# Substitutions in an antibody Fv against the putative monooxygenase YcnE

The target was the putative monooxygenase YcnE: MIKIIAKNFVKKDKIEEVLKLSKELVEATVKEEGCISYEMYQDVKDNTILTMIETWENKETLTLHSQSEHFQRIVPTMSVFMEKPTEMNVYNKVL

The starting Fv, numbered sequentially along its heavy (H:) and light (L:) chains, was: VH: QVQLKQSGPGLVQPGGSLSITCTVSGFLSLLLPIHWVRQSPGKGLEWLGVIILRDRTLYNTPFTSRLSINKDNSKSQVFFKMNSLQSNDTAIYYCARDGNVYEPVIAYWGQGTLVTVSA VL: DIQMTQSPVILSVSPGERVSFSCRASQSTNLPAHWYQQRTNGSPRLLIKYNNFLESGIPSRFSGSGSGTDFTLSINSVESEDIADYYCQQRYLFPSTFGAGTKLELK

This is the structural model for those sequences.
């Protein structure tokens, strides 16, 4: 079981665009094999920080997600609305 | 710290075959896509194909009949084979890898392998 | 295939000058471009990813921008180590394609 925390730093005037694209990404991703959960959260102190919190069965299903049509289309499209690169951390579940 | 090391240069007769081994070390190794790109004076940088998870491959259309990419995950090696080489296949051949799981951009390149097809 | 057209073929500038490299896609993709540097006898090196994000270890004098079909790489004060060929790439529409390159040389 693999946990992903992907923190996105969105340009101030692009939050709505990113939320719209992220909605499409979430709707496709929750149907994928091995997707246990896939939810976006907005930081309560800084509304430009949108974090995807994900749980995948294993490395293979995570990697298949990153190679899916919807990921390959939507994530690069969102990249033009970011202030800086996504901070992504990958965790194994240990407890 | 991610490194791609390619097997040495080749001299190939017209109609012959090319084989290059790319050894990948460092973070994530062969989990991420391994691309092949060649560079020639006439065509510049030309994307040839990719091998991804579960040995799935995608080849640029002109090369589908003569290109084969395979890998051995236990050795962290990718094998590039191209058949029926002609003089216009003379180029430097590179293996290259994507940067990170959620970063589909080529970030690491091998040193290149010069391949000469004799006239 | 998407054509990536780079101009000019050669840029000749004096040290310390600002320089810009142009790259144009044959159709609008709404997808980002990437930029690579290649020094003589070297492999391509990723400089700028996703139009405008600087790759780790790349000097801050490099910057990028892009919209629609037009992508730009800039060096705000050229140094002698910047002598190289520069390539743009679109990666996300099959097949991936590169521009023909722009050579940077010093006067």
């Amino acid at each position: 079981m693999i946990k992903i925390i992907a923190k996105n730093f969105v340009k101030k005037d692009k939050i709505e665009e990113v939320l719209k694209l992220s909605k499409e990404l979430v709707e496709a991703t929750v149907k994928e094999e091995g997707c246990i959960s896939y939810e976006m959260y907005q930081d309560v102190k800084d509304n430009t920080i949108l974090t995807m919190i994900e749980t995948w069965e294993n490395k293979e299903t995570l990697t298949l997600h990153s190679q899916s049509e919807h990921f390959q289309r939507i994530v690069p499209t969102m990249s033009v609305f970011m202030e800086k690169p996504t901070e992504m951390n990958v965790y194994n579940k240990v407890l | 710290q991610v490194q791609l090391k390619q097997s040495g240069p080749g001299l190939v007769q017209p109609g012959g075959s090319l084989s290059i081994t790319c050894t990948v070390s460092g973070f994530l190794s062969l989990l991420l896509p391994i691309h092949w790109v060649r560079q020639s004076p006439g065509k510049g940088l030309e994307w040839l194909g990719v091998i991804i998870l579960r040995d799935r491959t995608l080849y640029n259309t002109p090369f589908t009949s003569r290109l084969s990419i395979n890998k051995d995950n236990s050795k962290s090696q990718v094998f590039f084979k191209m058949n029926s080489l002609q003089s216009n296949d003379t180029a430097i051949y590179y293996c290259a890898r994507d940067g990170n799981v959620y970063e589909p951009v080529i970030a690491y390149w091998g040193q290149g392998t010069l391949v000469t097809v004799s006239a | 295939d998407i054509q990536m057209t780079q101009s000019p073929v050669i840029l000749s500038v004096s040290p310390g000058e600002r320089v810009s490299f142009s790259c144009r896609a044959s159709q609008s993709t709404n997808l980002p471009a990437h930029w690579y540097q290649q020094r003589t006898n070297g492999s391509p090196r990723l400089l700028i990813k996703y139009n405008n994000f600087l790759e780790s270890g790349i000097p801050s004098r490099f910057s990028g921008s892009g919209s629609g079909t037009d992508f730009t790489l800039s060096i705000n004060s050229v140094e002698s180590e910047d002598i190289a060929d520069y390539y743009c790439q679109q990666r996300y529409l099959f097949p991936s394609t590169f521009g023909a390159g722009t050579k940077l040389e010093l006067k």

All structures and outcomes were computed predictions, and none was measured in an experiment.

## L:R91G

The first variant removed the side chain of L:Arg91, which lay in CDR-L3 and grazed the target's Gln72. Judged against the starting design, its predicted hold on the target was far looser, and it was discarded. The complex could not be modelled with confidence, so the cause was uncertain; a flexible glycine may have left the loop poorly supported.

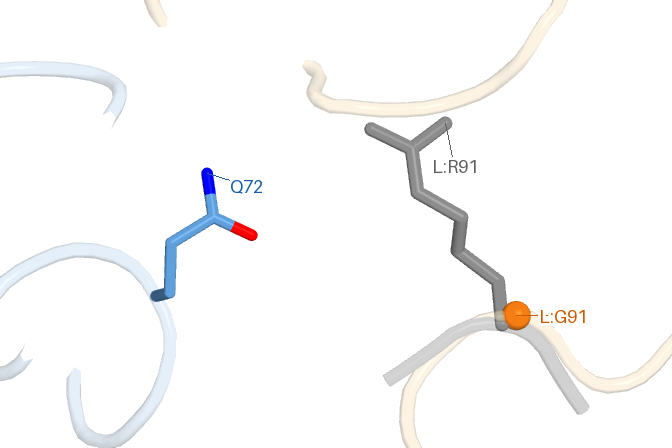
L:R91G is shown with target Gln72, with the old side chain in gray, the new residue in orange and the target in blue. These views use one predicted model apiece and draw its polar contacts as dashes; only those that persist from model to model count as bonds in the text.

## H:R54D

Aspartate replaced H:Arg54 of CDR-H2, which formed a salt bridge with target Glu60 and lay against Leu64. The predicted outcome for engagement of the target was a loss, and arginine was retained. The aspartate still met Leu64, but the bridge was gone, and H:Tyr102 lost its packing against target Glu54 and Ser66. Exchanging a complementary charge for a like charge near Glu60 was the probable cause.

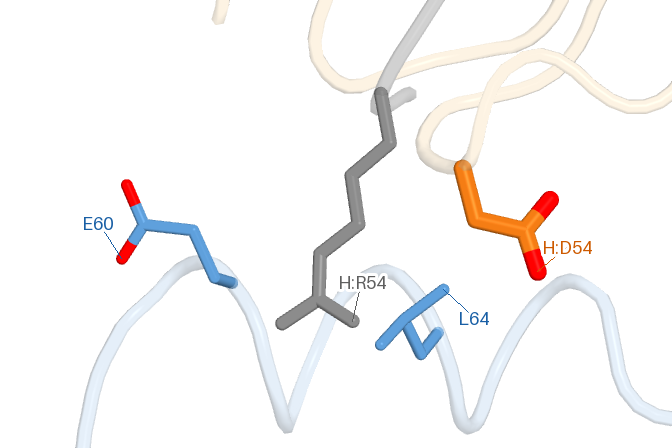
H:R54D is shown with target Glu60 and Leu64.

## L:L31E and L:Y50R

Two charges were introduced together. Glutamate replaced L:Leu31 of CDR-L1, which brushed target Arg73, Pro76 and Thr77, and arginine replaced L:Tyr50 of CDR-L2, which rested on Ser79. The computed result was a large loss of binding, and neither was kept. No reliable pose emerged. Charged groups may have been costly to bury against this mostly uncharged stretch of helix, although the two effects could not be separated.

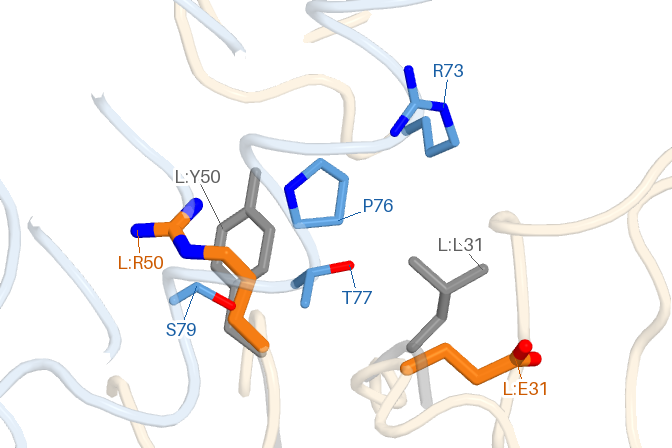
L:L31E and L:Y50R are shown with target Arg73, Pro76, Thr77 and Ser79.

## H:R56Y

Tyrosine replaced H:Arg56, a CDR-H2 residue with no persistent target contact. Checked in silico, the substitution appeared to make little difference, and the starting design remained the best so far. The tyrosine did not engage the target either, which probably explained the tolerance.

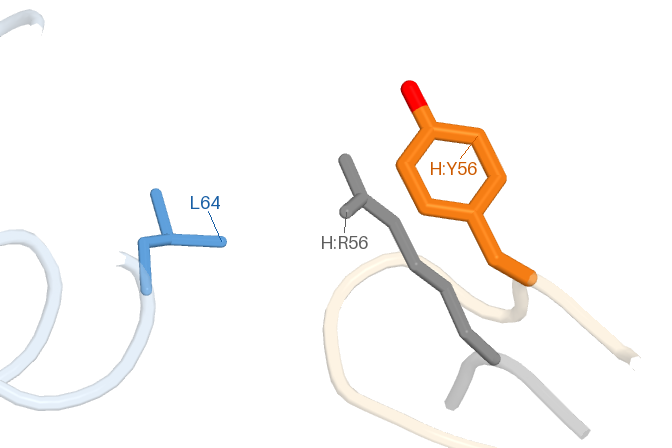
H:R56Y is shown with target Leu64.

## L:F53V

In CDR-L2, L:Phe53 lay against Met82, Lys84 and Pro85 in a loop of the target, and was changed to valine. This variant was predicted to be a weaker binder than the starting design and was set aside. Valine reached only Pro85. Its short side chain apparently covered too little of the loop, and a new contact between H:Pro104 and target Gln72 did not compensate.

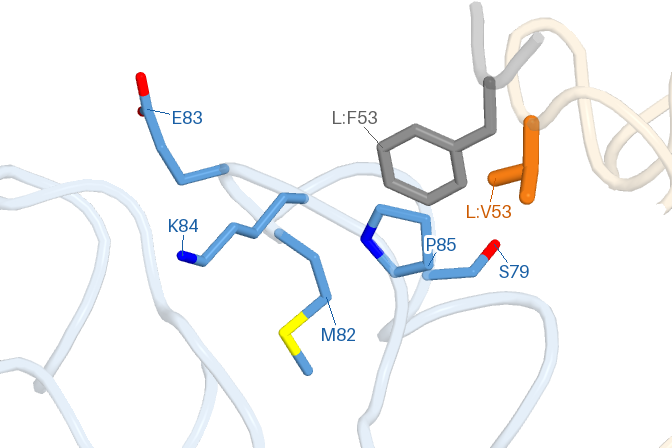
L:F53V is shown with target Ser79, Met82, Glu83, Lys84 and Pro85.

## H:L31Y and L:N30G

Tyrosine replaced H:Leu31 of CDR-H1, which skimmed target Thr63 and Gln67, while glycine replaced L:Asn30 of CDR-L1, which lightly touched Thr77. Relative to the starting design, the modelled hold on the target was firmer, and this became the best design so far.

H:Tyr31 packed against target Lys59 and Thr63, L:Gly30 remained in marginal contact with Thr77, and H:Pro104 gained contact with Phe71. The broad ring may have covered the helix surface better, but the benefit could not be assigned to either substitution alone.

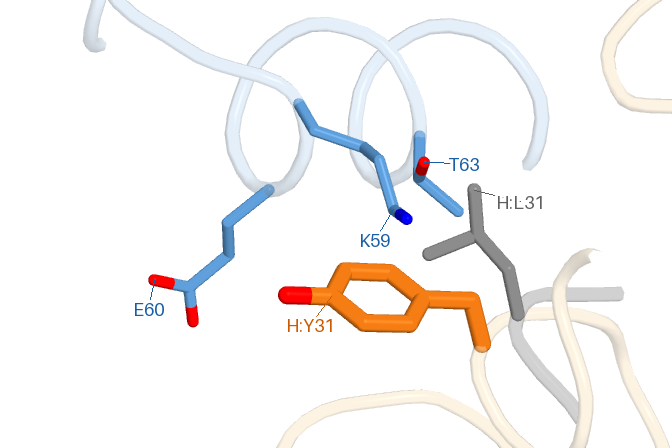
H:L31Y is shown with target Lys59, Glu60 and Thr63.

## H:L32I and H:R54A

Isoleucine replaced H:Leu32 of CDR-H1, which grazed target Thr63 and Gln67. Alanine replaced H:Arg54, which now bridged to both Glu33 and Glu60 and rested on Leu64. Predicted engagement of the target declined, and the pair was dropped.

Neither new residue held a steady contact, although H:Tyr31 gained packing and a hydrogen bond with target Glu60. Loss of the salt bridges was the likeliest reason, consistent with H:R54D, though the isoleucine may also have contributed.

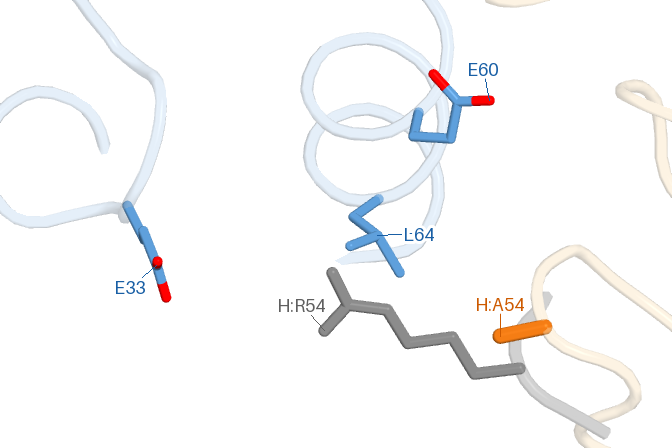
H:R54A is shown with target Glu33, Glu60 and Leu64.

## L:F53L

L:Phe53, still lying on target Met82, Lys84 and Pro85, was changed to leucine. The outcome was a large loss of predicted binding, so phenylalanine stayed. Leucine made no lasting target contact. In CDR-H3, H:Val101 also lost target Leu62, and H:Tyr102 lost its hydrogen bond and packing with Glu54. Together with the valine result, this suggested that hydrophobicity alone was insufficient, and that the flat ring helped to seat the whole Fv.

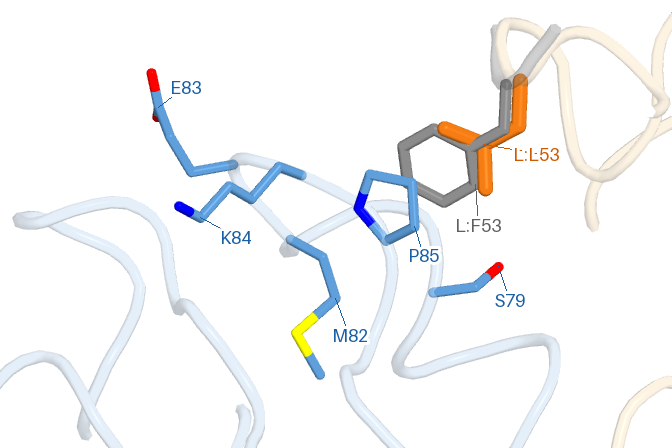
L:F53L is shown with target Ser79, Met82, Glu83, Lys84 and Pro85.

## H:G99A and L:F94L

Alanine replaced H:Gly99 in CDR-H3, and leucine replaced L:Phe94 in CDR-L3; neither original residue consistently touched the target. In silico, the pair appeared to improve the binder, and both were carried forward.

The new residues also lacked steady contacts. Elsewhere, H:Tyr102 gained target Ile4, while L:Phe53 lost Met82. These shifts did not clearly explain the gain, although alanine, being less flexible than glycine, might have steadied its loop.

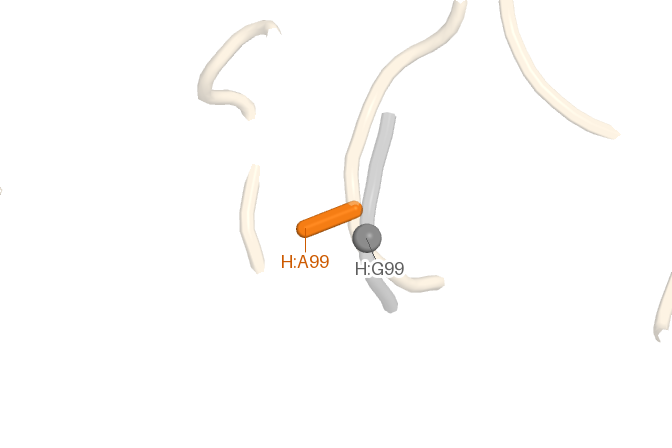
H:G99A is shown, with no target residue near enough to be drawn.

## L:Y92S

Serine replaced L:Tyr92 of CDR-L3, which packed against target Pro76. As a variant of the best design so far, L:Y92S was expected to be a much weaker binder and was rejected.

Serine scarcely reached Pro76. L:Tyr50 gained contact with that proline, but L:Leu31 lost its packing there, and H:Tyr31 lost target Thr63. Aromatic rings stack favorably on proline, and a small polar side chain probably could not supply the same surface.

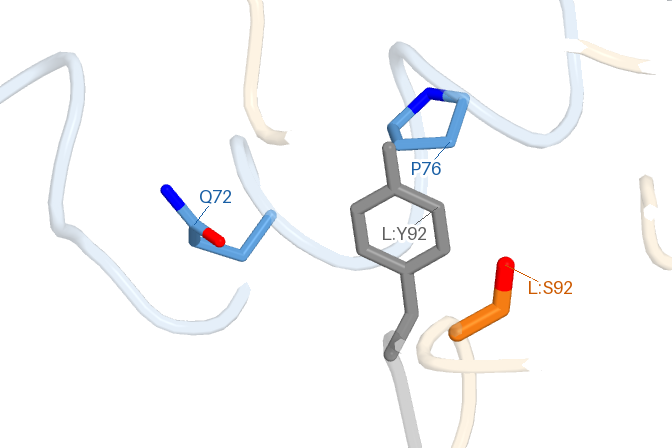
L:Y92S is shown with target Gln72 and Pro76.

## H:Y102D and L:Y92K

H:Tyr102 of CDR-H3 sat among target Ile4, Glu54, Leu62, His65, Ser66, Phe71 and Met88, and formed a hydrogen bond with Glu54. It became aspartate, while L:Tyr92, which lay on Pro76, became lysine. Against the best design so far, the predicted hold was far looser, and neither substitution was adopted.

The aspartate retained only Met88, and the lysine exchanged packing on Pro76 for a hydrogen bond to target Thr77. A short acid probably suited a partly hydrophobic pocket containing Glu54 poorly, but losing L:Tyr92 had already proved costly by itself.

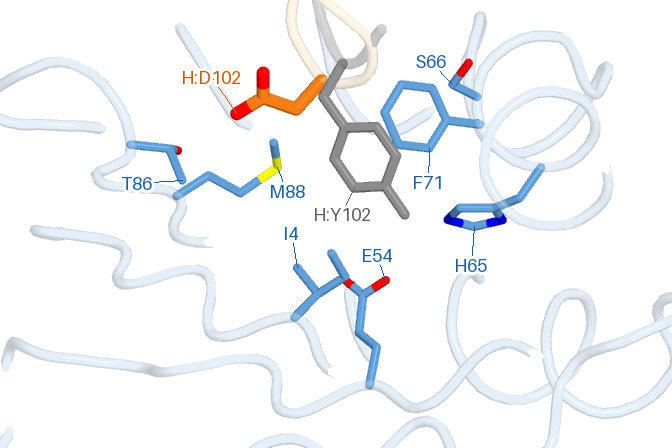
H:Y102D is shown with target Ile4, Glu54, His65, Ser66, Phe71, Thr86 and Met88.

## H:Y102I and L:G30R

Isoleucine replaced H:Tyr102 in the same pocket, and arginine replaced L:Gly30, which brushed target Thr77 and Val80. The outcome for modelled engagement was a severe loss, and the variant was discarded.

L:Arg30 packed against Thr77, but H:Ile102 reached only target Met88. Isoleucine lacks both the length of tyrosine and its hydroxyl, so poor filling of the pocket was a plausible cause, though an effect of the arginine was not excluded.

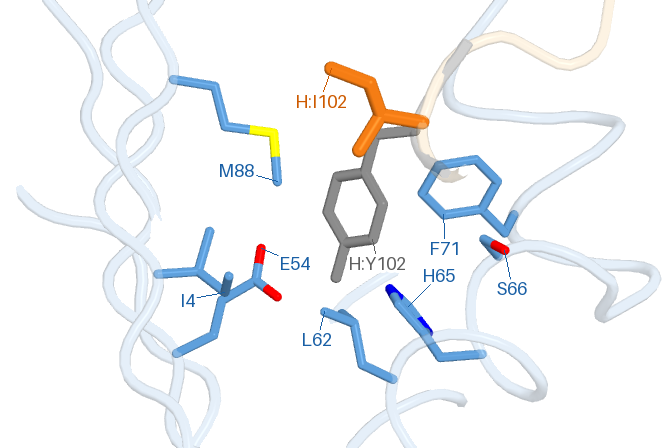
H:Y102I is shown with target Ile4, Glu54, Leu62, His65, Ser66, Phe71 and Met88.

## H:Y102R and L:F53S

The pocket residue H:Tyr102 was next changed to arginine, and L:Phe53, then resting on target Lys84 and Pro85, to serine. Computed binding fell steeply, leaving the best design so far unchanged.

Arginine formed a salt bridge with target Glu54 and kept Phe71 and Met88, but missed the rest of the pocket. Serine had no stable contact, and L:Tyr50 lost target Ser79. The new charge pair apparently could not offset the removal of both rings.

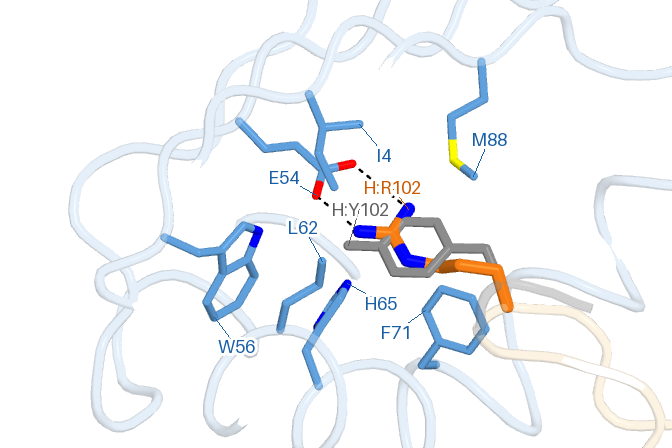
H:Y102R is shown with target Ile4, Glu54, Trp56, Leu62, His65, Phe71 and Met88.

## L:L31S and L:F53W

Serine replaced L:Leu31, which by now packed against target Pro76 and Thr77, and tryptophan replaced L:Phe53 on Lys84 and Pro85. Evaluated in silico, the pair looked like a marked downgrade and was not retained.

Tryptophan kept both loop contacts and added target Ser79, whereas serine only grazed Pro76 and Thr77. L:Tyr92 moved from Pro76 to Arg73, and H:Tyr102 lost Ile4. Weaker packing on the helix, displacement by the larger ring, or both could have been responsible.

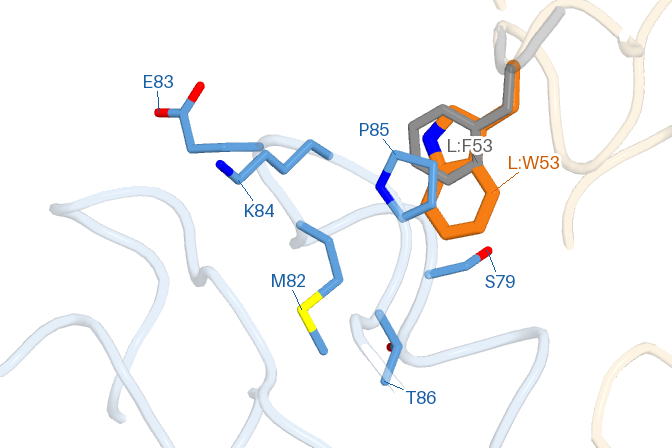
L:F53W is shown with target Ser79, Met82, Glu83, Lys84, Pro85 and Thr86.

## L:P95R

Arginine replaced L:Pro95, a CDR-L3 residue without sustained target contact. This variant was predicted to be a stronger binder than the best design so far and took its place.

The arginine made no steady contact itself, but nearby L:Leu93 gained target Gln72 and Arg73, and L:Phe53 gained Glu83. Meanwhile, H:Tyr102 lost its packing on Ile4, H:Pro104 on Gln72, and L:Leu31 on Pro76. The benefit was probably indirect, perhaps because removing proline's backbone constraint let CDR-L3 settle against the helix.

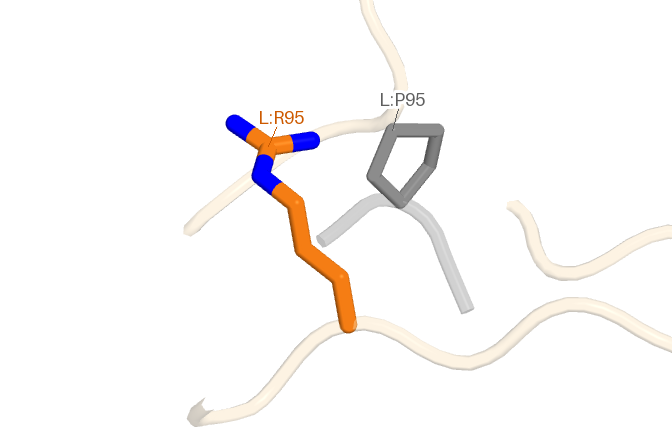
L:P95R is shown with the old binder superimposed on the new pose and no target residue near enough to be drawn.

## H:Y31F and L:Y50P

H:Tyr31, which packed against target Lys59 and Thr63 and made a backbone hydrogen bond to Gln67, became phenylalanine. L:Tyr50, which lay on Ser79, became proline. Judged against the best design so far, the computed hold was looser, and both tyrosines were kept.

Phenylalanine preserved the contacts of H:Tyr31 and added target Glu60. Proline hardly reached Ser79, although L:Asn51 gained contact there. This pattern pointed to the proline, which removed aromatic surface and constrained the backbone, but its effect was not isolated.

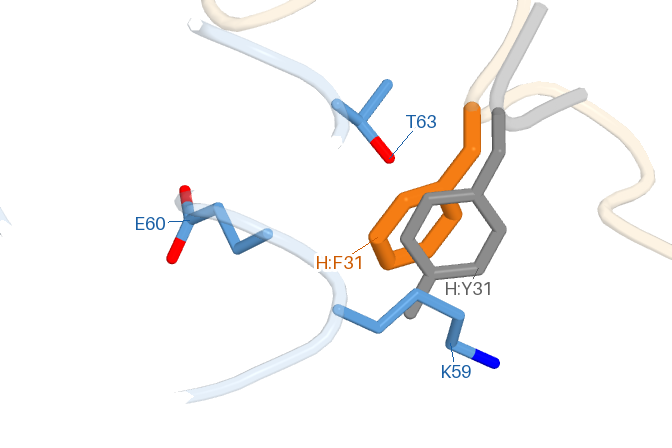
H:Y31F is shown with target Lys59, Glu60 and Thr63.

## H:L28F and H:Y31L

In CDR-H1, phenylalanine replaced H:Leu28, which skimmed target Lys59, and H:Tyr31, which engaged Lys59, Thr63 and Gln67, reverted to leucine. Predicted engagement was essentially unchanged, and the pair was not carried forward.

Both new residues packed against Lys59, and H:Leu31 kept the backbone hydrogen bond but lost Thr63. The added ring may have compensated for the removed one, or H:Tyr31 may have contributed little in the first place.

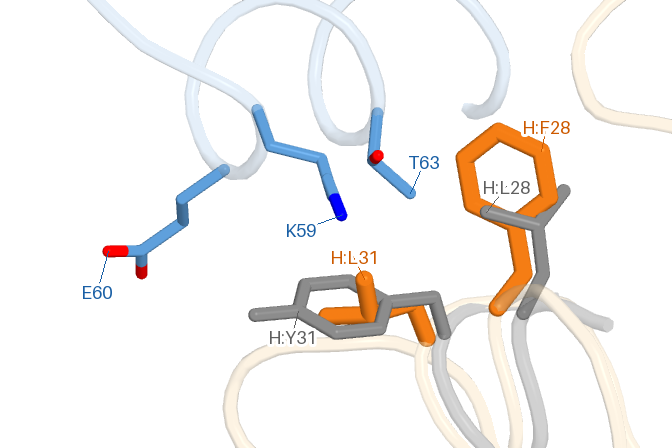
H:Y31L and H:L28F are shown with target Lys59, Glu60 and Thr63.

## The resulting design and the preferences of YcnE

The best design overall carried H:L31Y, H:G99A, L:N30G, L:F94L and L:P95R. Its interface was modelled with confidence, and it was predicted to bind far better than the starting Fv.

Its sequence was: VH: QVQLKQSGPGLVQPGGSLSITCTVSGFLSLYLPIHWVRQSPGKGLEWLGVIILRDRTLYNTPFTSRLSINKDNSKSQVFFKMNSLQSNDTAIYYCARDANVYEPVIAYWGQGTLVTVSA VL: DIQMTQSPVILSVSPGERVSFSCRASQSTGLPAHWYQQRTNGSPRLLIKYNNFLESGIPSRFSGSGSGTDFTLSINSVESEDIADYYCQQRYLLRSTFGAGTKLELK

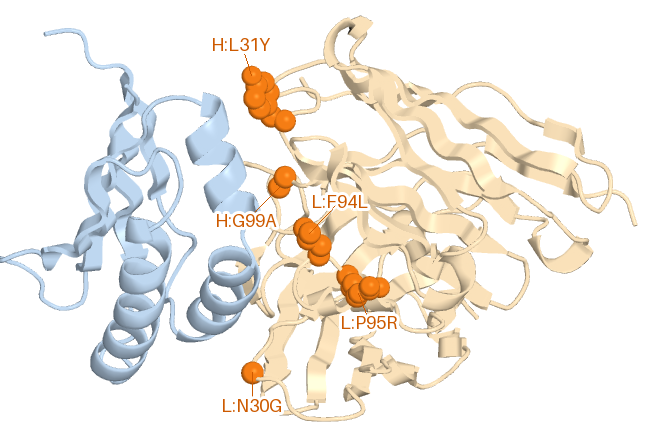
The whole complex is shown with the target in pale blue, the binder in pale orange and the side chains that differ from the start as orange spheres.

The predictions favored aromatic side chains at the main contact sites: H:Tyr102 in the pocket around target Glu54, Phe71 and Met88, and L:Phe53 on the loop from Met82 to Pro85. They also favored tyrosine over serine at L:Tyr92, although its packing on Pro76 was not among the final contacts. The acidic patch of target Glu33 and Glu60 was best served by the long, positive H:Arg54. L:Arg91, ultimately hydrogen-bonded to Gln72, was strongly preferred to glycine. Support for H:Tyr102, L:Tyr50 and L:Leu31 came only from paired substitutions and was therefore less direct.

The predictions disfavored shrinking or charging these aromatic residues, removing either arginine, and, more tentatively, making L:Leu31 polar. H:Arg56 and the CDR-H1 edge near target Lys59 were more tolerant. Predicted gains came from preserving the main contacts while changing loop residues that had touched the target lightly or not at all.